An antibody Fv against acyl carrier protein

The starting design is an antibody Fv that sits on a helical, largely acidic face of a gammaproteobacterial acyl carrier protein. All structures and binding outcomes here come from computation, and none has been measured.

Target: MERQQIFNEIKSAMVTLFEVPESAITHEARLFEDLELDSIDAIDLIVHVQKVIKKKVNPEDFKSVRTIGDIEEVIYRLVNNK

Starting design: VH: QVQLTESGPGLVAPSQSLSITCTVSGFSLTENHFHWVRQPPGKGLEWLVVIVSNGLALYNSALKSRLSISKDNSKSQVFLKMNSLQTDDTAMYYCAREDKDEYWGQGTTLTVSS VL: DIELTQSPATLSVTPGDSVSLSCRASQSIIKYLHWYQQKSHESPRLLIKYASTLESGIPSRFSGSGSGTDFTLSINSVETEDFGMYFCQQTYSIDLTFGGGTKLEIK

Here is the predicted structure of the unmutated complex.
Amino acid sequence: MERQQIFNEIKSAMVTLFEVPESAITHEARLFEDLELDSIDAIDLIVHVQKVIKKKVNPEDFKSVRTIGDIEEVIYRLVNNK
Amino acid sequence: QVQLTESGPGLVAPSQSLSITCTVSGFSLTENHFHWVRQPPGKGLEWLVVIVSNGLALYNSALKSRLSISKDNSKSQVFLKMNSLQTDDTAMYYCAREDKDEYWGQGTTLTVSS
Amino acid sequence: DIELTQSPATLSVTPGDSVSLSCRASQSIIKYLHWYQQKSHESPRLLIKYASTLESGIPSRFSGSGSGTDFTLSINSVETEDFGMYFCQQTYSIDLTFGGGTKLEIK
Repeated sequence: MERQQIFNEIKSAMVTLFEVPESAITHEARLFEDLELDSIDAIDLIVHVQKVIKKKVNPEDFKSVRTIGDIEEVIYRLVNNK
Repeated sequence: QVQLTESGPGLVAPSQSLSITCTVSGFSLTENHFHWVRQPPGKGLEWLVVIVSNGLALYNSALKSRLSISKDNSKSQVFLKMNSLQTDDTAMYYCAREDKDEYWGQGTTLTVSS
Repeated sequence: DIELTQSPATLSVTPGDSVSLSCRASQSIIKYLHWYQQKSHESPRLLIKYASTLESGIPSRFSGSGSGTDFTLSINSVETEDFGMYFCQQTYSIDLTFGGGTKLEIK
């Protein structure tokens, strides 16, 4: 998957699961400070992404994510075996 | 109505394993997150684990090597296993549903004693 | 782990008094702090989520405030049913952690 496609899936999940305005979803948007998502909400997002990309995810890979861009990077590496 | 009911062995000897069950009614396990939390007698609350709707689990890092969580969606049951029990594992064990609304079971007491 | 320190440990009051309970986090948790009530022989009950949002069915005499590291649960005009333990919890970081609790007891 390309990075843009991954970002679009993350954006779609954010809108669907958490009703976040699409305009607030940027690579720099901080999960906790800007998007008002806690650690459990982050787990929800990971579960949704796993269903979409059909790849097994390790929750340890997401412990240090803080922005949408961080999530995209982790998913990009998982999908492209890096 | 959402209802959570814990059940377990009550009394267990040291070094043995705990297996406790949370039976859920009124909601689907596939749409909710479930926590186990324990409370030693007269003390505060300690978070143990969350199992997410798809079976992904995150464990308390201090207890991770001894804990295992699973669920059976068809039976509406969440299971907690804990190995190598010690006397300081004596506590009330609660399951809790977290998502839109939060629900707690009544708890089940575990006593670890010779 | 993020440590939550609650104070005072015990608060003895007469029904009708107004009280404030403190929860302090070891690092900023923004607003990801929740308050629970636990009466004797009962399971915990969520009162306040995200520092200040009152949970459905909770009396309006309960309110929460604070952000960052310092949080307060306030009870305006304590009623006899309010006596028990109060715990704060953070959901900013895994592992999830609870404070040690404040006991609200009748004087």

Numbering is sequential along each chain. Binder residues carry VH or VL, and unprefixed residues are the target's. VH V52, VH N54, VH L56 and VH L58 cover a hydrophobic patch formed by I43, V47 and P59. VL Y32 and VL T91 hold the loop around D38, while VL K31 pairs with E36 and VH K64 with E60.

Variant 1. With VH N54D and VH L56T, predicted affinity rises. The aspartate keeps the V47 contact and adds a hydrogen bond to Q50, while the smaller threonine stays on P59 and trades V47 for F62. Either could be responsible, and both carry forward in the incumbent, the best design so far.

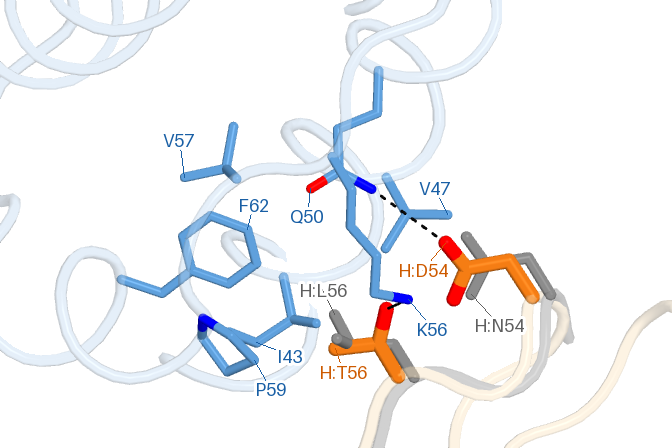
VH N54D and VH L56T near V47, Q50, P59 and F62, with old side chains gray, new ones orange and target residues blue. Throughout, dashed lines are the polar contacts of just the one model drawn; the text goes by what most predictions agree on, which may be fewer bonds.

Variant 2. VH L58I, VL T91R and VL I94L bring a predicted gain. The arginine turns a hydrogen bond with D38 into a salt bridge, keeping the backbone bonds to S39. The isoleucine adds F62 to its contacts, and the leucine still meets S39, I43 and K63. Better charge pairing and packing may both contribute, and all three mutations stay.

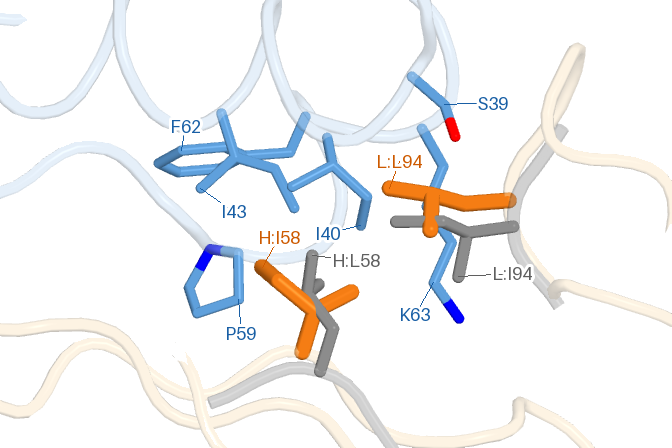
VH L58I and VL I94L beside S39, I43, P59, F62 and K63.

Variant 3. Carrying VL L94S and VL D95T, the Fv is predicted to bind much more weakly. Serine hardly reaches the surface that leucine covered, and neutral threonine gives up the salt bridge to K63. VH I58 also leaves F62 and K63, suggesting that this loop supports the neighboring VH contacts.

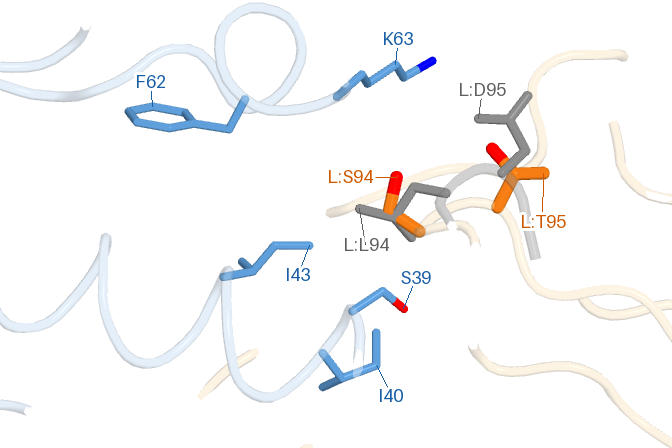
VL L94S and VL D95T with S39, I43 and K63.

Variant 4. VH Y59Q, VL I30L and VL L96W give a predicted loss. The first two preserve their contacts. The tryptophan makes new ones with S39, I40 and I43, but VL R91 loses its salt bridge to D38. The bulky ring may disturb a pairing worth more than the surface it adds.

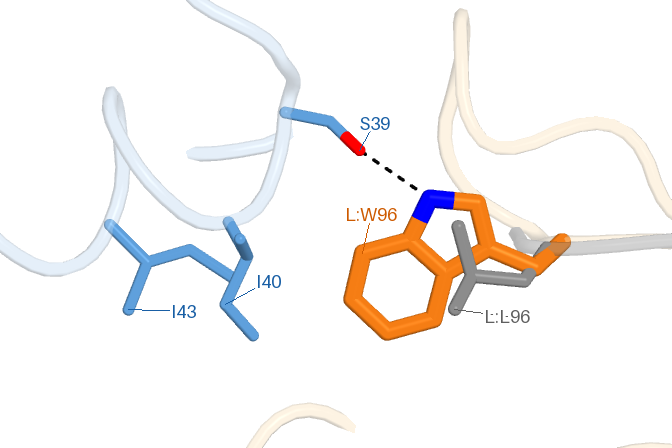
VL L96W next to S39, I40 and I43.

Variant 5. Predicted affinity falls with VH E98L, VL Y32H, VL Y92G and VL D95E. Histidine keeps only one of the tyrosine's two hydrogen bonds to the target backbone, and glycine surrenders both the packing against F32 and a hydrogen bond to E33. The glutamate still pairs with K63 and VH 98 remains peripheral, so the missing tyrosines are the likeliest cause.

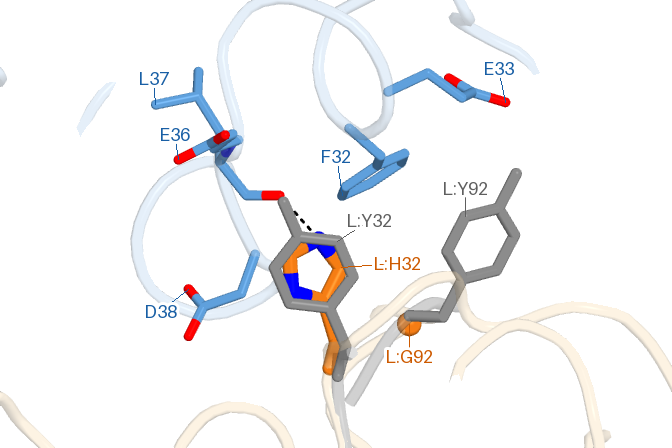
VL Y32H and VL Y92G facing F32, E33, L37 and D38.

Variant 6. The combination of VH V52Y, VH I58Y and VL D95R is predicted to bind far worse. No reliable pose emerges, so the new contacts are unknown. Plausibly, two large rings crowd the I43 patch where compact side chains fitted, while arginine repels K63, the aspartate's former partner.

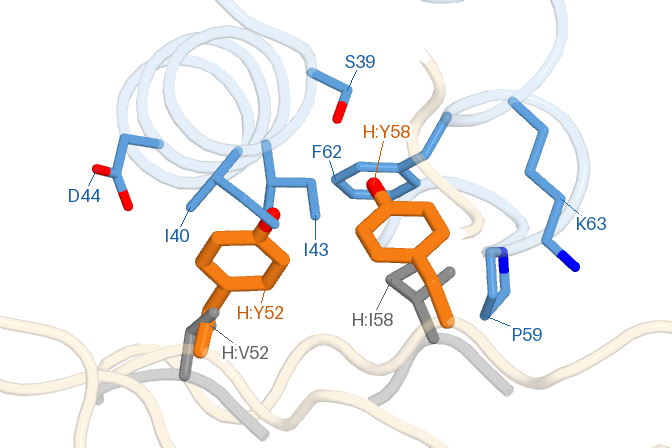
VH V52Y and VH I58Y near I43, P59 and F62, with the variant laid onto the earlier design's pose.

Variant 7. VH S53T with VL S93D is predicted to bind more weakly. The aspartate upgrades a hydrogen bond with R66 to a salt bridge, while VH 53 loses only a glancing contact with K51 and VH K64 packs less against E60. These changes do not clearly explain the loss.

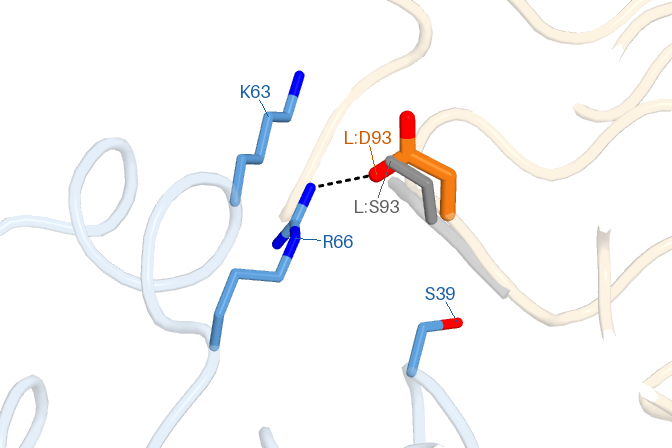
VL S93D with S39, K63 and R66.

Variant 8. Two lysines, VH D54K and VL Y50K, lower predicted affinity. The first loses the Q50 hydrogen bond and lands near the like-charged K51. The second reaches the E36 backbone but abandons the tyrosine's packing and hydrogen bond with D38. Even on an acidic target, positive charge seems to need the right neighbor.

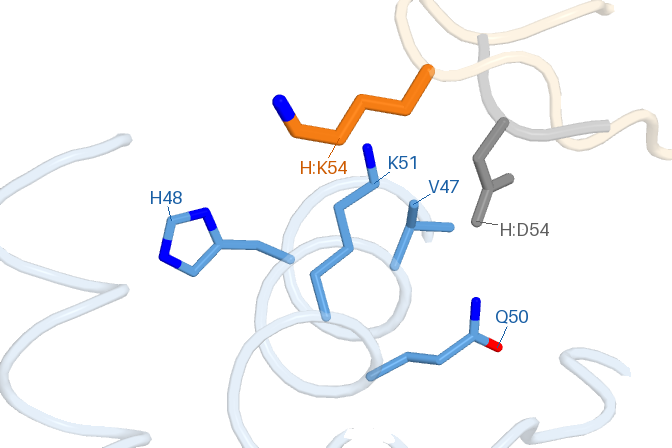
VH D54K beside V47, Q50 and K51.

Variant 9. A large predicted loss follows VH H35R, VH D54G, VL S93N and VL L94I. The arginine finds no steady partner, glycine cannot reach Q50, and asparagine swaps R66 for a backbone bond to S39. Isoleucine at VL 94, which met I43 and K63 in an earlier background, now only grazes S39. The blame cannot be divided among the four.

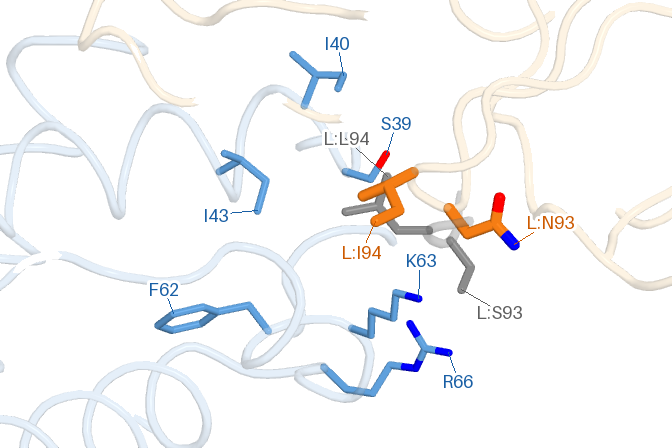
VL S93N and VL L94I near S39, I43, K63 and R66.

Variant 10. Pairing VL I30L with VL S93D makes predicted affinity fall. Leucine lies against F32 and E33 just as isoleucine did, the aspartate again bridges to R66, and VH T56 gains a hydrogen bond to K56. The contacts offer no reason for the decline.

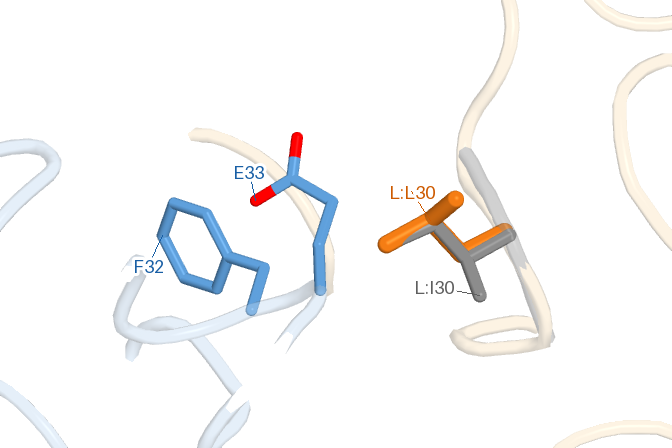
VL I30L against F32 and E33.

Variant 11. With VL I30D and VL D95W, predicted affinity falls steeply. The aspartate loses the hydrophobic contact with F32 and puts negative charge beside E33. Tryptophan rests against E60 and K63 but cannot replace the salt bridge, and VH I58 again leaves F62 and K63. Both mutations look poorly matched to their surroundings.

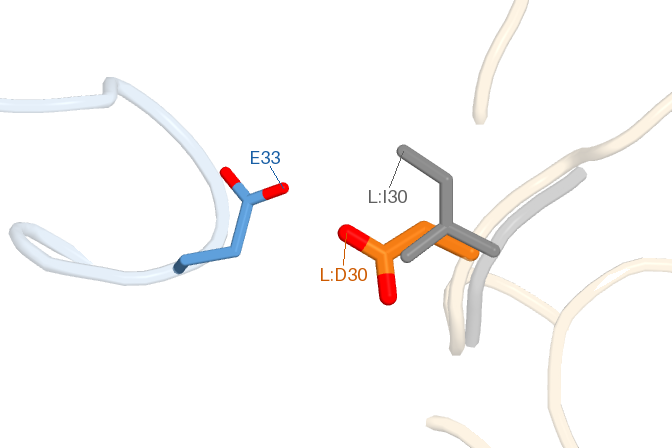
VL I30D beside E33, with the old binder laid onto the new pose.

Variant 12. VH S53P, VH I58Y and VL Y50D yield an Fv predicted to bind worse. Proline makes no steady contact, and the new tyrosine keeps I43 and P59 but misses F62 and K63. At VL 50, a hydrogen-bond donor to D38 becomes a like charge, which is probably repulsive.

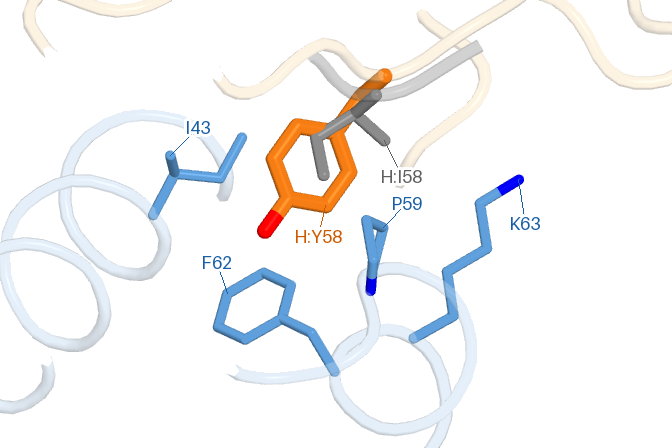
VH I58Y with I43, P59, F62 and K63.

Variant 13. Combining VH E98L, VH E102V, VL I30L and VL S93D gives an Fv predicted to bind more tightly. The VL pair alone was a predicted loss in variant 10, which points to the two VH mutations. Neither makes a substantial contact, so shedding two negative charges against an acidic target is a plausible explanation, as is a change in loop shape. VH D54 shifts from V47 to K56, and VL D93 now hardly meets R66. All four join the incumbent.

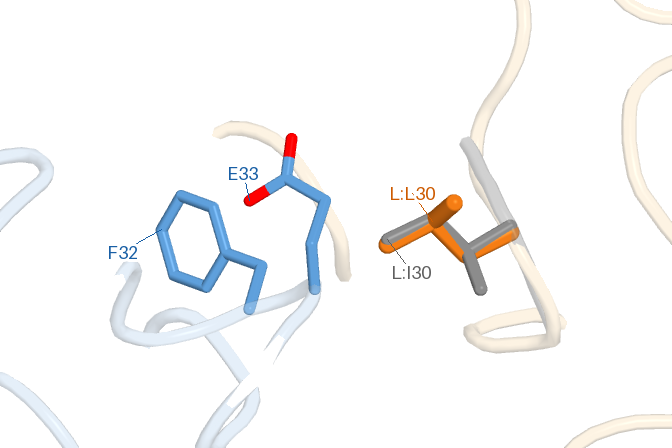
VL I30L alongside F32 and E33.

Variant 14. VH T56L and VL D95E produce a large predicted loss. Each keeps its partner, P59 and K63 respectively, yet VH I58 loses F62 and K63, and VH Y59 loses its backbone hydrogen bond to K63. The longer side chains may hold this part of the interface apart.

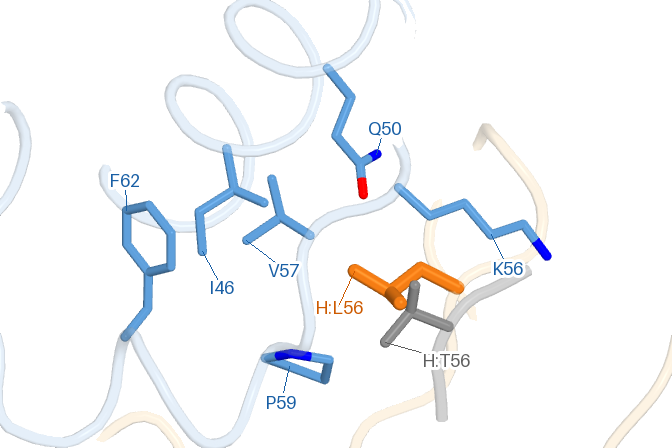
VH T56L near K56, P59 and F62.

Variant 15. Predicted affinity is about unchanged by VH F34I, VH V52A and VL I29V. Only VH 52 contacts the target, and alanine largely gives up the valine's hold on I43, suggesting that this contact is dispensable or compensated. The incumbent stays.

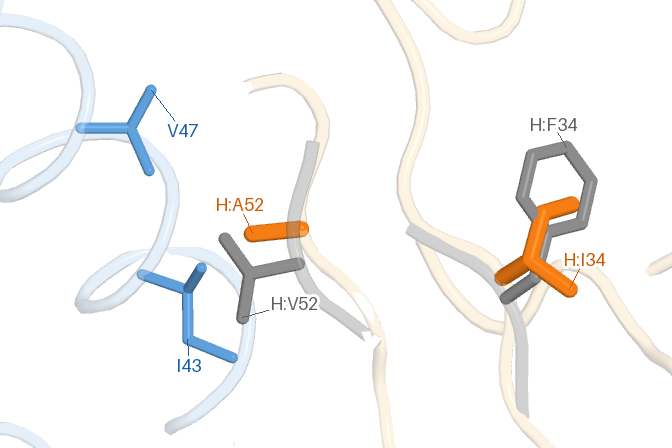
VH V52A and VH F34I, with I43 and V47 drawn.

The best design is variant 13, predicted to bind far more tightly than the start, with a confidently modelled interface. It carries VH N54D, L56T, L58I, E98L and E102V, plus VL I30L, T91R, S93D and I94L.

Final design: VH: QVQLTESGPGLVAPSQSLSITCTVSGFSLTENHFHWVRQPPGKGLEWLVVIVSDGTAIYNSALKSRLSISKDNSKSQVFLKMNSLQTDDTAMYYCARLDKDVYWGQGTTLTVSS VL: DIELTQSPATLSVTPGDSVSLSCRASQSILKYLHWYQQKSHESPRLLIKYASTLESGIPSRFSGSGSGTDFTLSINSVETEDFGMYFCQQRYDLDLTFGGGTKLEIK

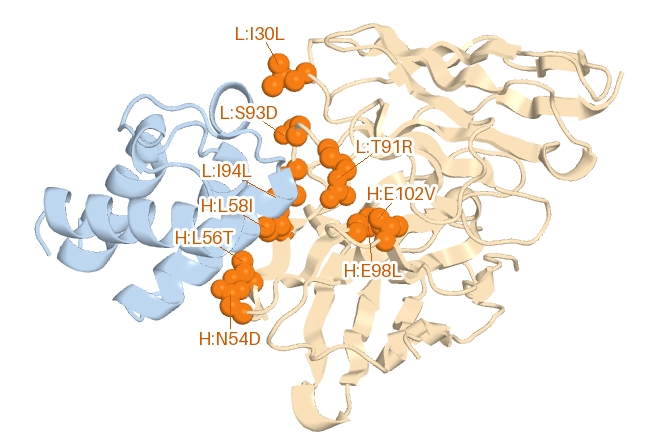
The final complex, target pale blue and binder pale orange, with side chains that differ from the start as orange spheres.

The predictions favor a binder that grips two regions, although mutations came in groups and individual preferences remain inferences. Along F32 to S39, they favor an aliphatic residue at VL 30, tyrosines at VL 32, 50 and 92, lysine at VL 31 for E36, and arginine at VL 91 for D38. Across I43, P59, F62 and K63, they favor compact packing from VH T56, VH I58 and VL L94, with VL D95 paired to K63 and VH D54 bonded to Q50. Neutral residues at VH 98 and 102 are favored as a pair.

The main things to avoid are like charges beside E33, D38, K51 or K63, bulky rings at VH 58 or VL 96, and changes that pull VH I58 off F62.